# Antibody Fv mutations against a Pseudomonas peptidase-domain protein

The target was a Peptidase S24/S26A/S26B/S26C domain-containing protein from Pseudomonas.

Target sequence: MSADALQLPVYRGASCGWPSPTTDYAEHPLSLDELVGISASSTFLARATGTSMTGAGIHSGDILVIDKALDAAPGNVVIAIVDGEFTVKRLVRDGHRCSLVAENPDTAPLVFGDGEEVAIWGVVKWTLHRHA

Starting Fv, with VH and VL each numbered sequentially: VH: QVQLVQSGAEVKKPGSSVKVSCKASGGKLRLGRIHWVRQAPGQGLEWMGEIEILREIIDYNQRFKGRVTITADESTSTAYMELSSLRSEDTAVYYCARSPAGFVSKLLYIWGQGTLVTVSS VL: DIVMTQTPLSLSVTPGQPASISCRSSQSLLNSYGLNLLHWYLQKPGQSPQLLIYEASIRYSGVPDRFSGSGSGTDFTLKISRVEAEDVGVYYCMQSIQLPLTFGQGTKLEIK

Modelled complex:
């Protein structure tokens, strides 16, 4: 048996207003390790740097949960190789062209022309953002 | 644009092995996924397996399990497919083809010219 | 393995006339992202296959607009609005939703 995963209660439908716990807000316990799947051998963690993806809710210092075994589809946030370096972008398709775009209006997109290759390392499944 | 150039035709005896090469030019081998597809004379296309260097992926069609080995040499930008224990029904044209690395659609957008392997006694 | 079935296996078409090729899969090719992972190739006589249509309906770069693809799930169609002499060859559909990748039997297009 692996070390016991911490299981925590989950309240259904938490609002941004005043919480009102009732039986409708109780759910079965949840382990964060199980939710994000970090025990899988294809799962990697990386710390985000820079501001190019703030439009996707990814801020410098955030922890990204990445699955190297997943193939990417348009709309996914991915880890890609650009000029020999890993970078975080969103995969988009405009017709039959693929491009890697930033999700920050202050950062210019990286656009690959028609027939250009997109090399994707893995798919970002979660962002863990710290507020406190 | 990436081009795939394969090794020349081969004649082999039953029970031997063949190793077909596929050299990528105009791009890096590791930035794509290389597939191997064969076509027996007058027949359709049969997928044999794939390799993606970047994510360390190698997959085989189970119909060839134990007989096919797919490798790559980045220093020469060349992928290889080796088929062992050859039989007469392995006579076919063997193609390499490239799909985008890490993309869910495995569209085979570039094909090599094909390598005829003839197995006869 | 997903079985891909093409009909017809052979077509003879007068130049300038339309042609239509059906491809049916034994399982849905629609993935969880809403993409149909079905691709069409043409193998001209003496040549390697070449990509025509990917994801059921998207023409690959340089493919003439007389080629179009449609369908979803298990039933797919490739259409040529006006057949030209250069369109002669064998057409294959291929699924990429699961391994092993599998092709249809092929449809031979000839000019009569």
């Amino acid at each position: 048996m692996s070390a016991d995963a911490l299981q925590l209660p989950v309240y259904r439908g938490a609002s941004c207003g005043w919480p009102s716990p009732t039986t409708d807000y109780a759910e079965h316990p949840l382990s964060l390790d199980e939710l994000v799947g970090i025990s899988a051998s294809s799962t990697f963690l990386a710390r985000a740097t820079g501001t190019s993806m703030t439009g996707a809710g990814i801020h410098s210092g955030d922890i990204l949960v990445i699955d190297k075994a997943l193939d990417a589809a348009p709309g996914n946030v991915v880890i890609a190789i650009v000029d020999g370096e890993f970078t975080v972008k969103r995969l988009v398709r405009d017709g039959h062209r693929c491009s890697l775009v930033a999700e920050n209006p202050d950062t210019a997109p990286l656009v690959f022309g028609d027939g250009e290759e997109v090399a994707i390392w893995g798919v970002v499944k979660w962002t863990l953002h710290r507020h406190a | 644009q990436v081009q795939l150039v394969q090794s020349g035709a081969e004649v082999k005896k039953p029970g031997s092995s063949v190793k077909v090469s596929c050299k990528a030019s105009g791009g890096k081998l590791r930035l794509g996924r290389i597939h191997w597809v064969r076509q027996a004379p007058g027949q359709g296309l049969e997928w044999m397996g794939e390799i993606e260097i970047l994510r360390e992926i190698i997959d085989y069609n189970q119909r060839f399990k134990g007989r096919v080995t797919i490798t790559a040499d980045e220093s020469t930008s060349t992928a290889y497919m080796e088929l062992s224990s050859l039989r007469s029904e392995d006579t076919a044209v063997y193609y390499c083809a490239r799909s985008p690395a890490g993309f869910v659609s495995k569209l085979l957008y570039i094909w090599g010219q094909g390598t005829l392997v003839t197995v006869s006694s | 393995d997903i079985v891909m079935t093409q009909t017809p296996l052979s077509l003879s078409v007068t130049p300038g006339q339309p042609a239509s090729i059906s491809c049916r899969s034994s399982q849905s090719l629609l993935n969880s992202y809403g993409l149909n992972l079905l691709h069409w190739y043409l193998q001209k006589p003496g040549q390697s296959p070449q990509l025509l249509i990917y994801e059921a309906s998207i023409r690959y770069s340089g493919v003439p607009d007389r080629f179009s693809g449609s369908g979803s799930g298990t039933d797919f169609t490739l259409k040529i609005s006006r057949v030209e002499a250069e369109d002669v060859g064998v057409y294959y559909c291929m699924q990429s939703i699961q391994l092993p990748l599998t092709f249809g039997q092929g449809t031979k297009l000839e000019i009569k």

All structures and binding effects described here came from computation rather than measurement.

## Design 1: VH Leu54→Asp and VH Gly102→Leu

Engineered into the starting Fv, VH Leu54→Asp and VH Gly102→Leu were predicted to loosen binding greatly. VH Leu54 had rested against target Ile81 and Trp121, while VH Gly102 had shared a backbone hydrogen bond with target Ala72. The variant could not be placed reliably, so a charge on a hydrophobic patch and crowding at the glycine were only possible causes. The starting Fv remained the running best.

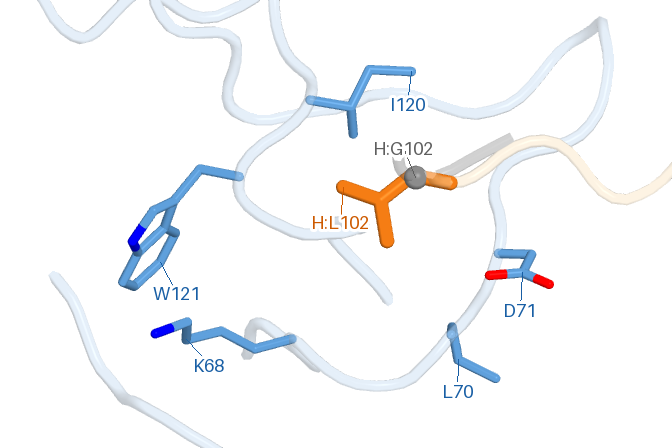
VH Gly102→Leu, with the old residue in gray, the new side chain in orange and target Lys68, Leu70, Asp71, Ile120 and Trp121 in blue. These views use one predicted model apiece and draw its polar contacts as dashes; the text goes by what most predictions agree on, which may be fewer bonds.

## Design 2: VH Leu54→Ser and VH Tyr109→His

Carrying VH Leu54→Ser and VH Tyr109→His, the binder formed a modelled interaction that roughly matched that of the running best. The serine only grazed target Ile81 and Trp121, and the histidine lost the tyrosine's hydrogen bond to target Glu117. New packing between VH Ala101 and target Ala119 may have offset these losses. Neither mutation was kept.

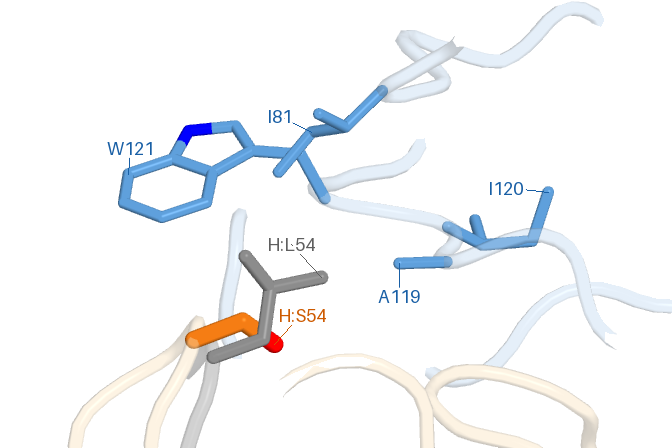
VH Leu54→Ser with target Ile81, Ala119, Ile120 and Trp121.

## Design 3: VH Leu31→Tyr and VH Val104→Ile

Judged against the running best, the variant with VH Leu31→Tyr and VH Val104→Ile had a firmer predicted hold. Both positions kept their partners: VH Tyr31 met target Ala119, and VH Ile104 lay along target Asp71, Ala72 and Ala73, retaining the backbone hydrogen bond to Ala72. Elsewhere, VH Tyr109 gained packing against target Glu117, and VL Tyr54 gained packing and a hydrogen bond with target Asp114. The larger side chains may have fitted more snugly, though neither was tested alone. This design became the running best.

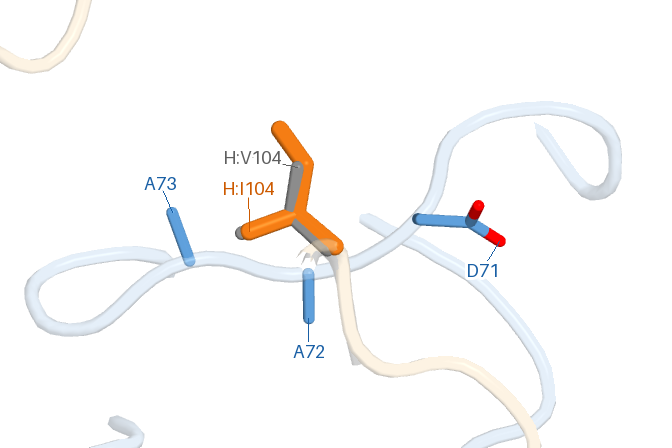
VH Val104→Ile with target Asp71, Ala72 and Ala73.

## Design 4: VH Tyr31→Arg and VL Leu35→Arg

Together, VH Tyr31→Arg and VL Leu35→Arg sharply lowered predicted affinity. The tyrosine had contacted target Ala119, and the leucine had just brushed target Ala73 and Pro74. Those small nonpolar residues would offer little to a long, charged arginine, but there was no dependable model of the complex to check this against. Both mutations were dropped.

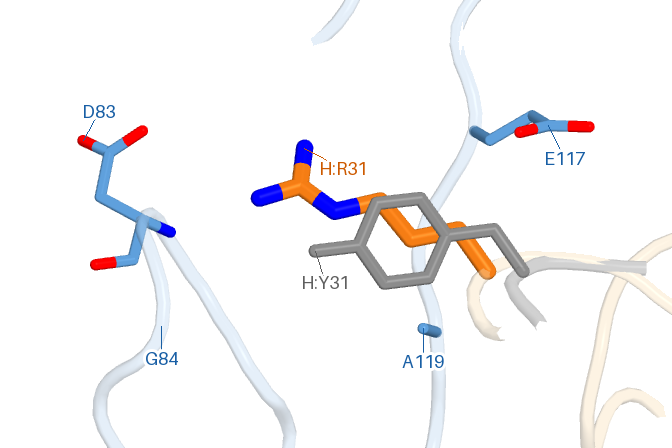
VH Tyr31→Arg with target Asp83, Gly84, Glu117 and Ala119.

## Design 5: VH Arg55→Ala and VL Ser61→His

Following VH Arg55→Ala and VL Ser61→His, the complex showed severely impaired computed binding. VH Arg55 had formed a salt bridge with target Asp71, hydrogen bonded to the target backbone at Lys68 and Leu70, and leaned on target Lys68 and Trp121. VL Ser61 had hydrogen bonded to target Asp114. Alanine could not supply the arginine's network, and histidine may have been too bulky for the serine's place. No trustworthy structure emerged, and the running best stood.

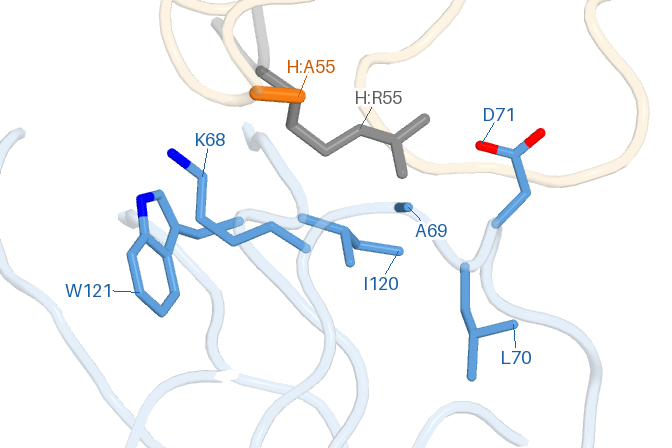
VH Arg55→Ala with target Lys68, Leu70, Asp71 and Trp121.

## Design 6: VH Ala101→Ile

VH Ala101→Ile was predicted to favor complex formation. In the running best, this CDR-H3 alanine had only skimmed target Val118 and Ile120. Isoleucine packed against target Ala119, a contact that VH Tyr31 gave up, and made a backbone hydrogen bond with target Ile120. Its β-branched side chain may have both added nonpolar contact and encouraged the extended backbone suited to such pairing. The mutation was carried forward.

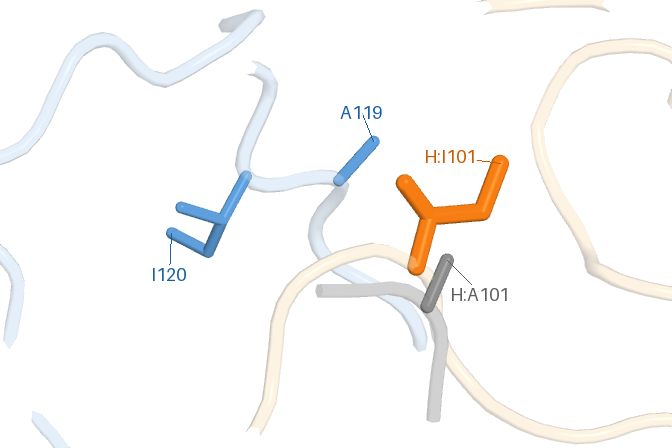
VH Ala101→Ile with target Ala119 and Ile120.

## Design 7: VL Tyr60→Asn

Engineered into the running best, VL Tyr60→Asn loosened predicted binding. The CDR-L2 tyrosine had lain against target Asp114 and Gly115, whereas asparagine made no lasting contact. Hydrogen bonds from VH Tyr109 to target Glu117 and from VL Tyr54 to target Asp114 also disappeared, although other contacts formed. A broad ring probably covered the backbone around the target glycine better than a short amide could. Tyrosine was retained.

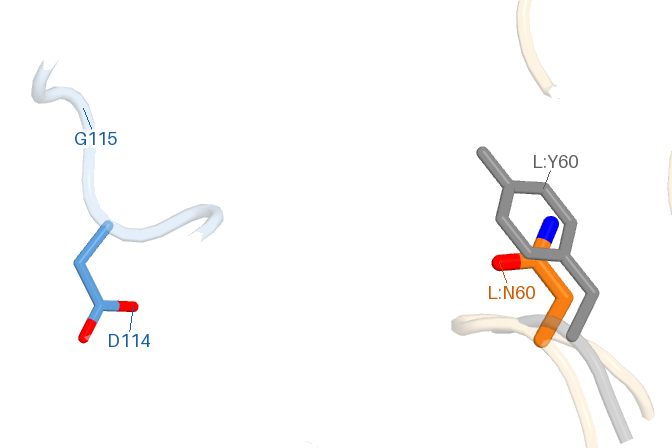
VL Tyr60→Asn with target Asp114 and Gly115.

## Design 8: VL Tyr54→Gly and VL Ile58→Leu

Carrying VL Tyr54→Gly and VL Ile58→Leu, the binder formed a weaker modelled interaction than the running best. Glycine removed the framework tyrosine's packing and hydrogen bond with target Asp114, and VL Tyr60 also came away from target Asp114 and Gly115. The leucine engaged target Arg93 more fully than isoleucine had, but the losses along the acidic loop apparently mattered more. The pair was set aside.

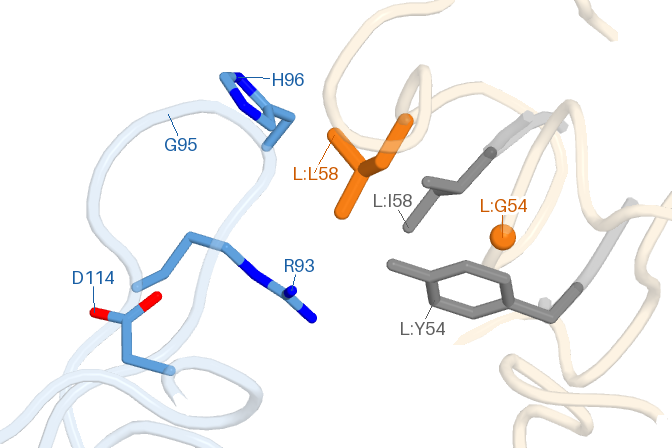
VL Ile58→Leu and VL Tyr54→Gly with target Arg93, Gly95, His96 and Asp114.

## Design 9: VH Gly102→Met and VL Ser61→Arg

Judged against the running best, the variant with VH Gly102→Met and VL Ser61→Arg had a far looser predicted hold. The glycine had bonded to the backbone of target Ala72, and the serine to target Asp114. Long side chains may not have fitted where these small residues approached the target, though the variant's binding geometry was unresolved. Neither mutation was adopted.

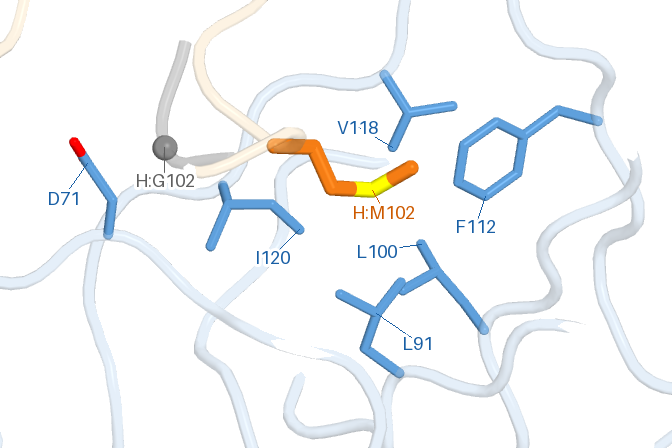
VH Gly102→Met, laid onto the earlier design's pose, with target Asp71, Leu91, Leu100, Phe112, Val118 and Ile120.

## Design 10: VH Phe103→Leu and VL Tyr60→Phe

VH Phe103→Leu with VL Tyr60→Phe left predicted affinity about the same. VH Leu103 still reached target Leu91 and Ile120 but lost target Phe112, suggesting that a smaller hydrophobic residue could serve in this pocket. VL Phe60 covered target Asp114 and Gly115 as tyrosine had, so that packing did not need the hydroxyl. The running best was unchanged.

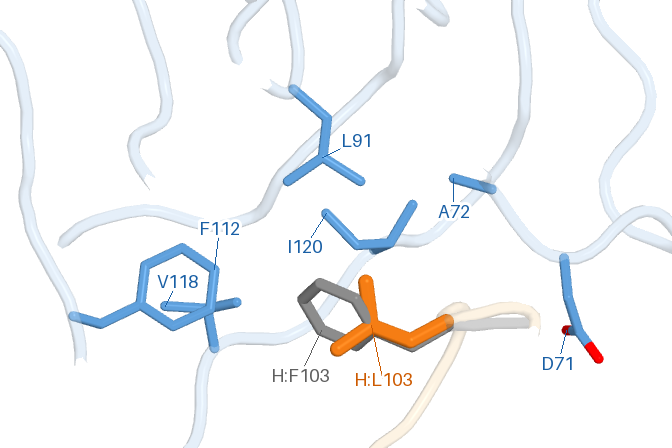
VH Phe103→Leu with target Leu91, Phe112, Val118 and Ile120.

## Design 11: VH Pro100→Lys and VL Tyr60→Phe

Following VH Pro100→Lys and VL Tyr60→Phe, the complex showed improved computed binding. Proline had made no consistent contact, whereas lysine hydrogen bonded to the target backbone at Gly113, Asp114 and Glu116. VL Phe60 preserved the ring's packing, while VH Tyr109 stopped packing against target Glu117. An ammonium group among the carbonyls of an acidic loop offered a plausible explanation, although the lysine was never tested alone. Both mutations entered the running best.

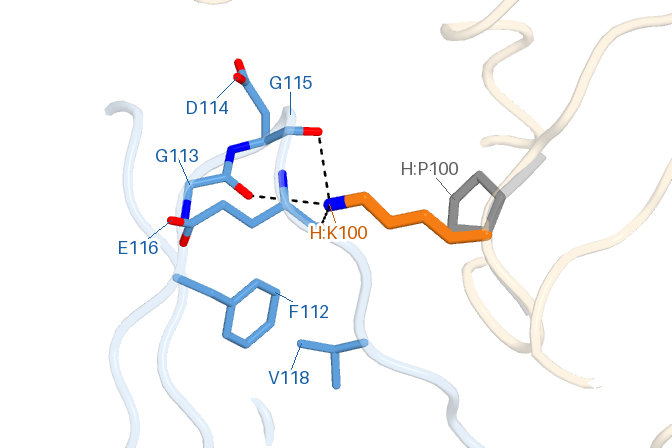
VH Pro100→Lys with target Gly113, Asp114, Gly115 and Glu116.

## Design 12: VH Gly102→Arg and VL Phe60→Met

VH Gly102→Arg with VL Phe60→Met was expected to strongly disfavor complex formation. Without a reliable bound structure, the fate of the glycine's bond to target Ala72 and the packing at target Asp114 and Gly115 was unknown. As in designs 1 and 9, a large loss accompanied a bulky residue at VH 102. This suggested a lack of room, though a second mutation was present each time. The running best stayed in place.

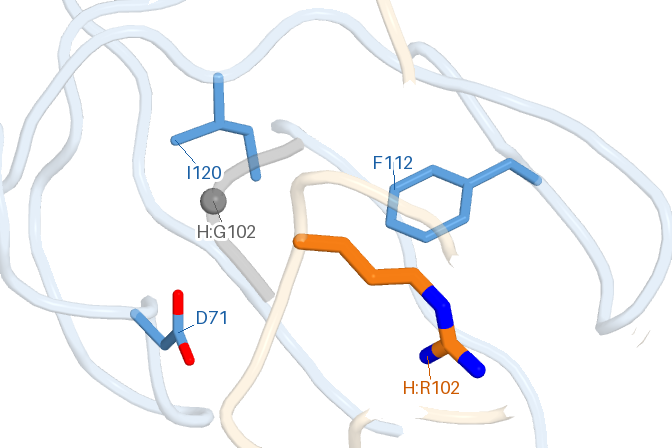
VH Gly102→Arg with target Asp71, Phe112 and Ile120.

## Design 13: VH Tyr31→Leu and VH Ile101→Thr

Engineered into the running best, VH Tyr31→Leu and VH Ile101→Thr roughly preserved predicted binding. The tyrosine had by now settled against target Ile81, and leucine contacted target Ala119 instead. Threonine, β-branched like isoleucine, kept both the packing against target Ala119 and the backbone bond with target Ile120. Shape may therefore have mattered more than hydrophobicity at VH 101. Neither mutation was carried forward.

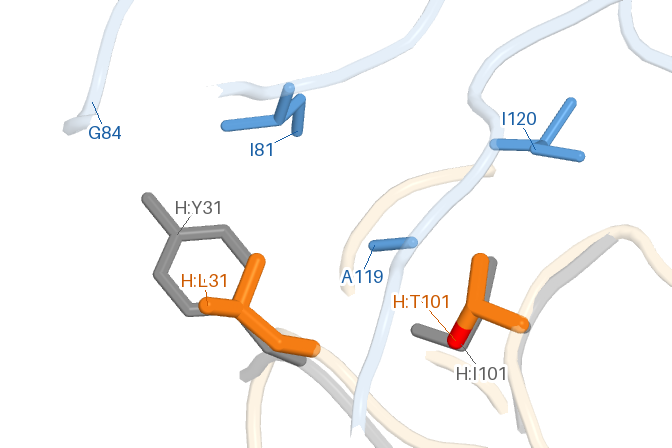
VH Ile101→Thr and VH Tyr31→Leu with target Ile81, Gly84, Ala119 and Ile120.

## Design 14: VH Phe103→Thr and VL Ser61→Gly

Carrying VH Phe103→Thr and VL Ser61→Gly, the binder was predicted to interact more weakly than the running best. Phenylalanine had nestled among target Leu91, Phe112, Val118 and Ile120, whereas threonine made only glancing contacts. VL Gly61 kept a backbone hydrogen bond to target Asp114 but lacked the one from serine's hydroxyl. Either the underfilled pocket or the missing bond could have contributed, and both mutations were discarded.

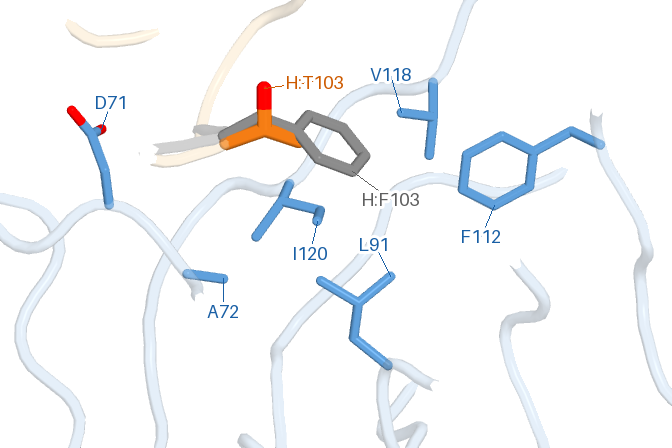
VH Phe103→Thr with target Asp71, Ala72, Leu91, Phe112, Val118 and Ile120.

## Design 15: VH Phe103→Tyr and VL Phe60→Asn

Judged against the running best, the variant with VH Phe103→Tyr and VL Phe60→Asn had a looser computed hold. Tyrosine kept target Leu91 and Phe112, traded target Val118 and Ile120 for Pro74 and Cys98, and hydrogen bonded to target Arg93. Asparagine again lost touch with the target, and VH Lys100 lost its bonds to target Asp114 and Glu116. Design 7 suggested that asparagine could account for the decline, leaving the tyrosine's effect uncertain. Neither was kept.

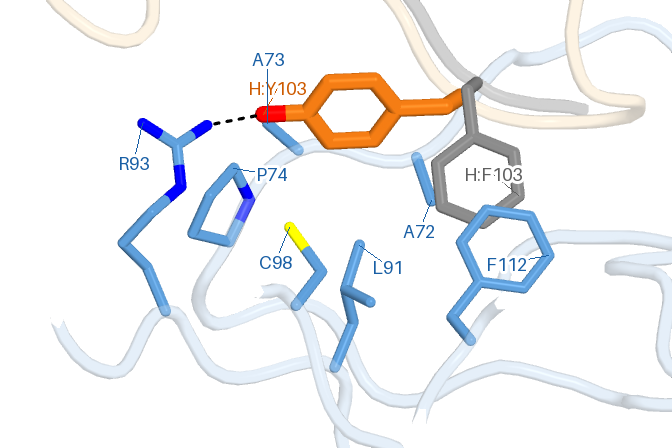
VH Phe103→Tyr with target Pro74, Leu91, Arg93, Cys98 and Phe112.

## The final design and what the predictions favored

Design 11 was the best overall, combining VH Leu31→Tyr, Pro100→Lys, Ala101→Ile and Val104→Ile with VL Tyr60→Phe. It was predicted to bind far better than the starting Fv, and its interface was modelled with moderate confidence.

Final sequence: VH: QVQLVQSGAEVKKPGSSVKVSCKASGGKLRYGRIHWVRQAPGQGLEWMGEIEILREIIDYNQRFKGRVTITADESTSTAYMELSSLRSEDTAVYYCARSKIGFISKLLYIWGQGTLVTVSS VL: DIVMTQTPLSLSVTPGQPASISCRSSQSLLNSYGLNLLHWYLQKPGQSPQLLIYEASIRFSGVPDRFSGSGSGTDFTLKISRVEAEDVGVYYCMQSIQLPLTFGQGTKLEIK

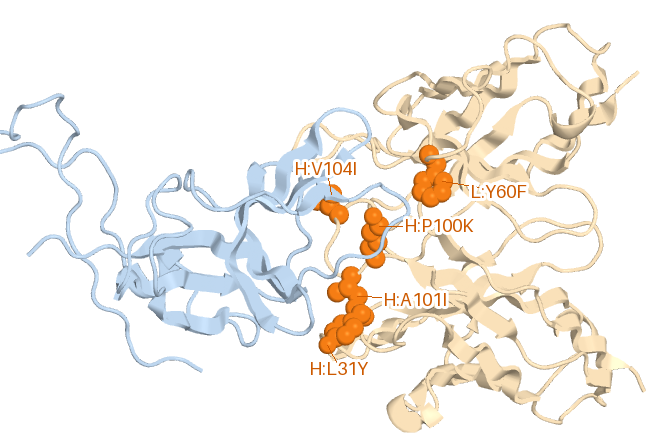
The whole final complex, with the target in pale blue, the binder in pale orange and side chains that differ from the start as orange spheres.

The predictions favored an interface centered on CDR-H3, with its backbone bonded to target Ala72 and Ile120. That loop did best with β-branched residues at VH 101 and 104, glycine at VH 102, and phenylalanine or leucine at VH 103 for the hydrophobic pocket around target Leu91. Alongside it, VH Arg55 paired with target Asp71, and VL Glu55 with target Arg93.

The target's acidic loop, Gly113 to Glu117, appeared to prefer positive charges at VH 98 and 100, aromatic rings at VL 54 and 60, and a small hydrogen bond donor at VL 61. VH 31, 54 and 109 tolerated some uncharged substitutions.

The clearest thing to avoid was asparagine at VL 60. On the evidence of paired mutations, the predictions also disfavored bulk at VH 102 or VL 61, threonine at VH 103, removal of the VH Arg55 or VL Tyr54 side chain, and charges facing nonpolar target surface at VH 31, VH 54 or VL 35.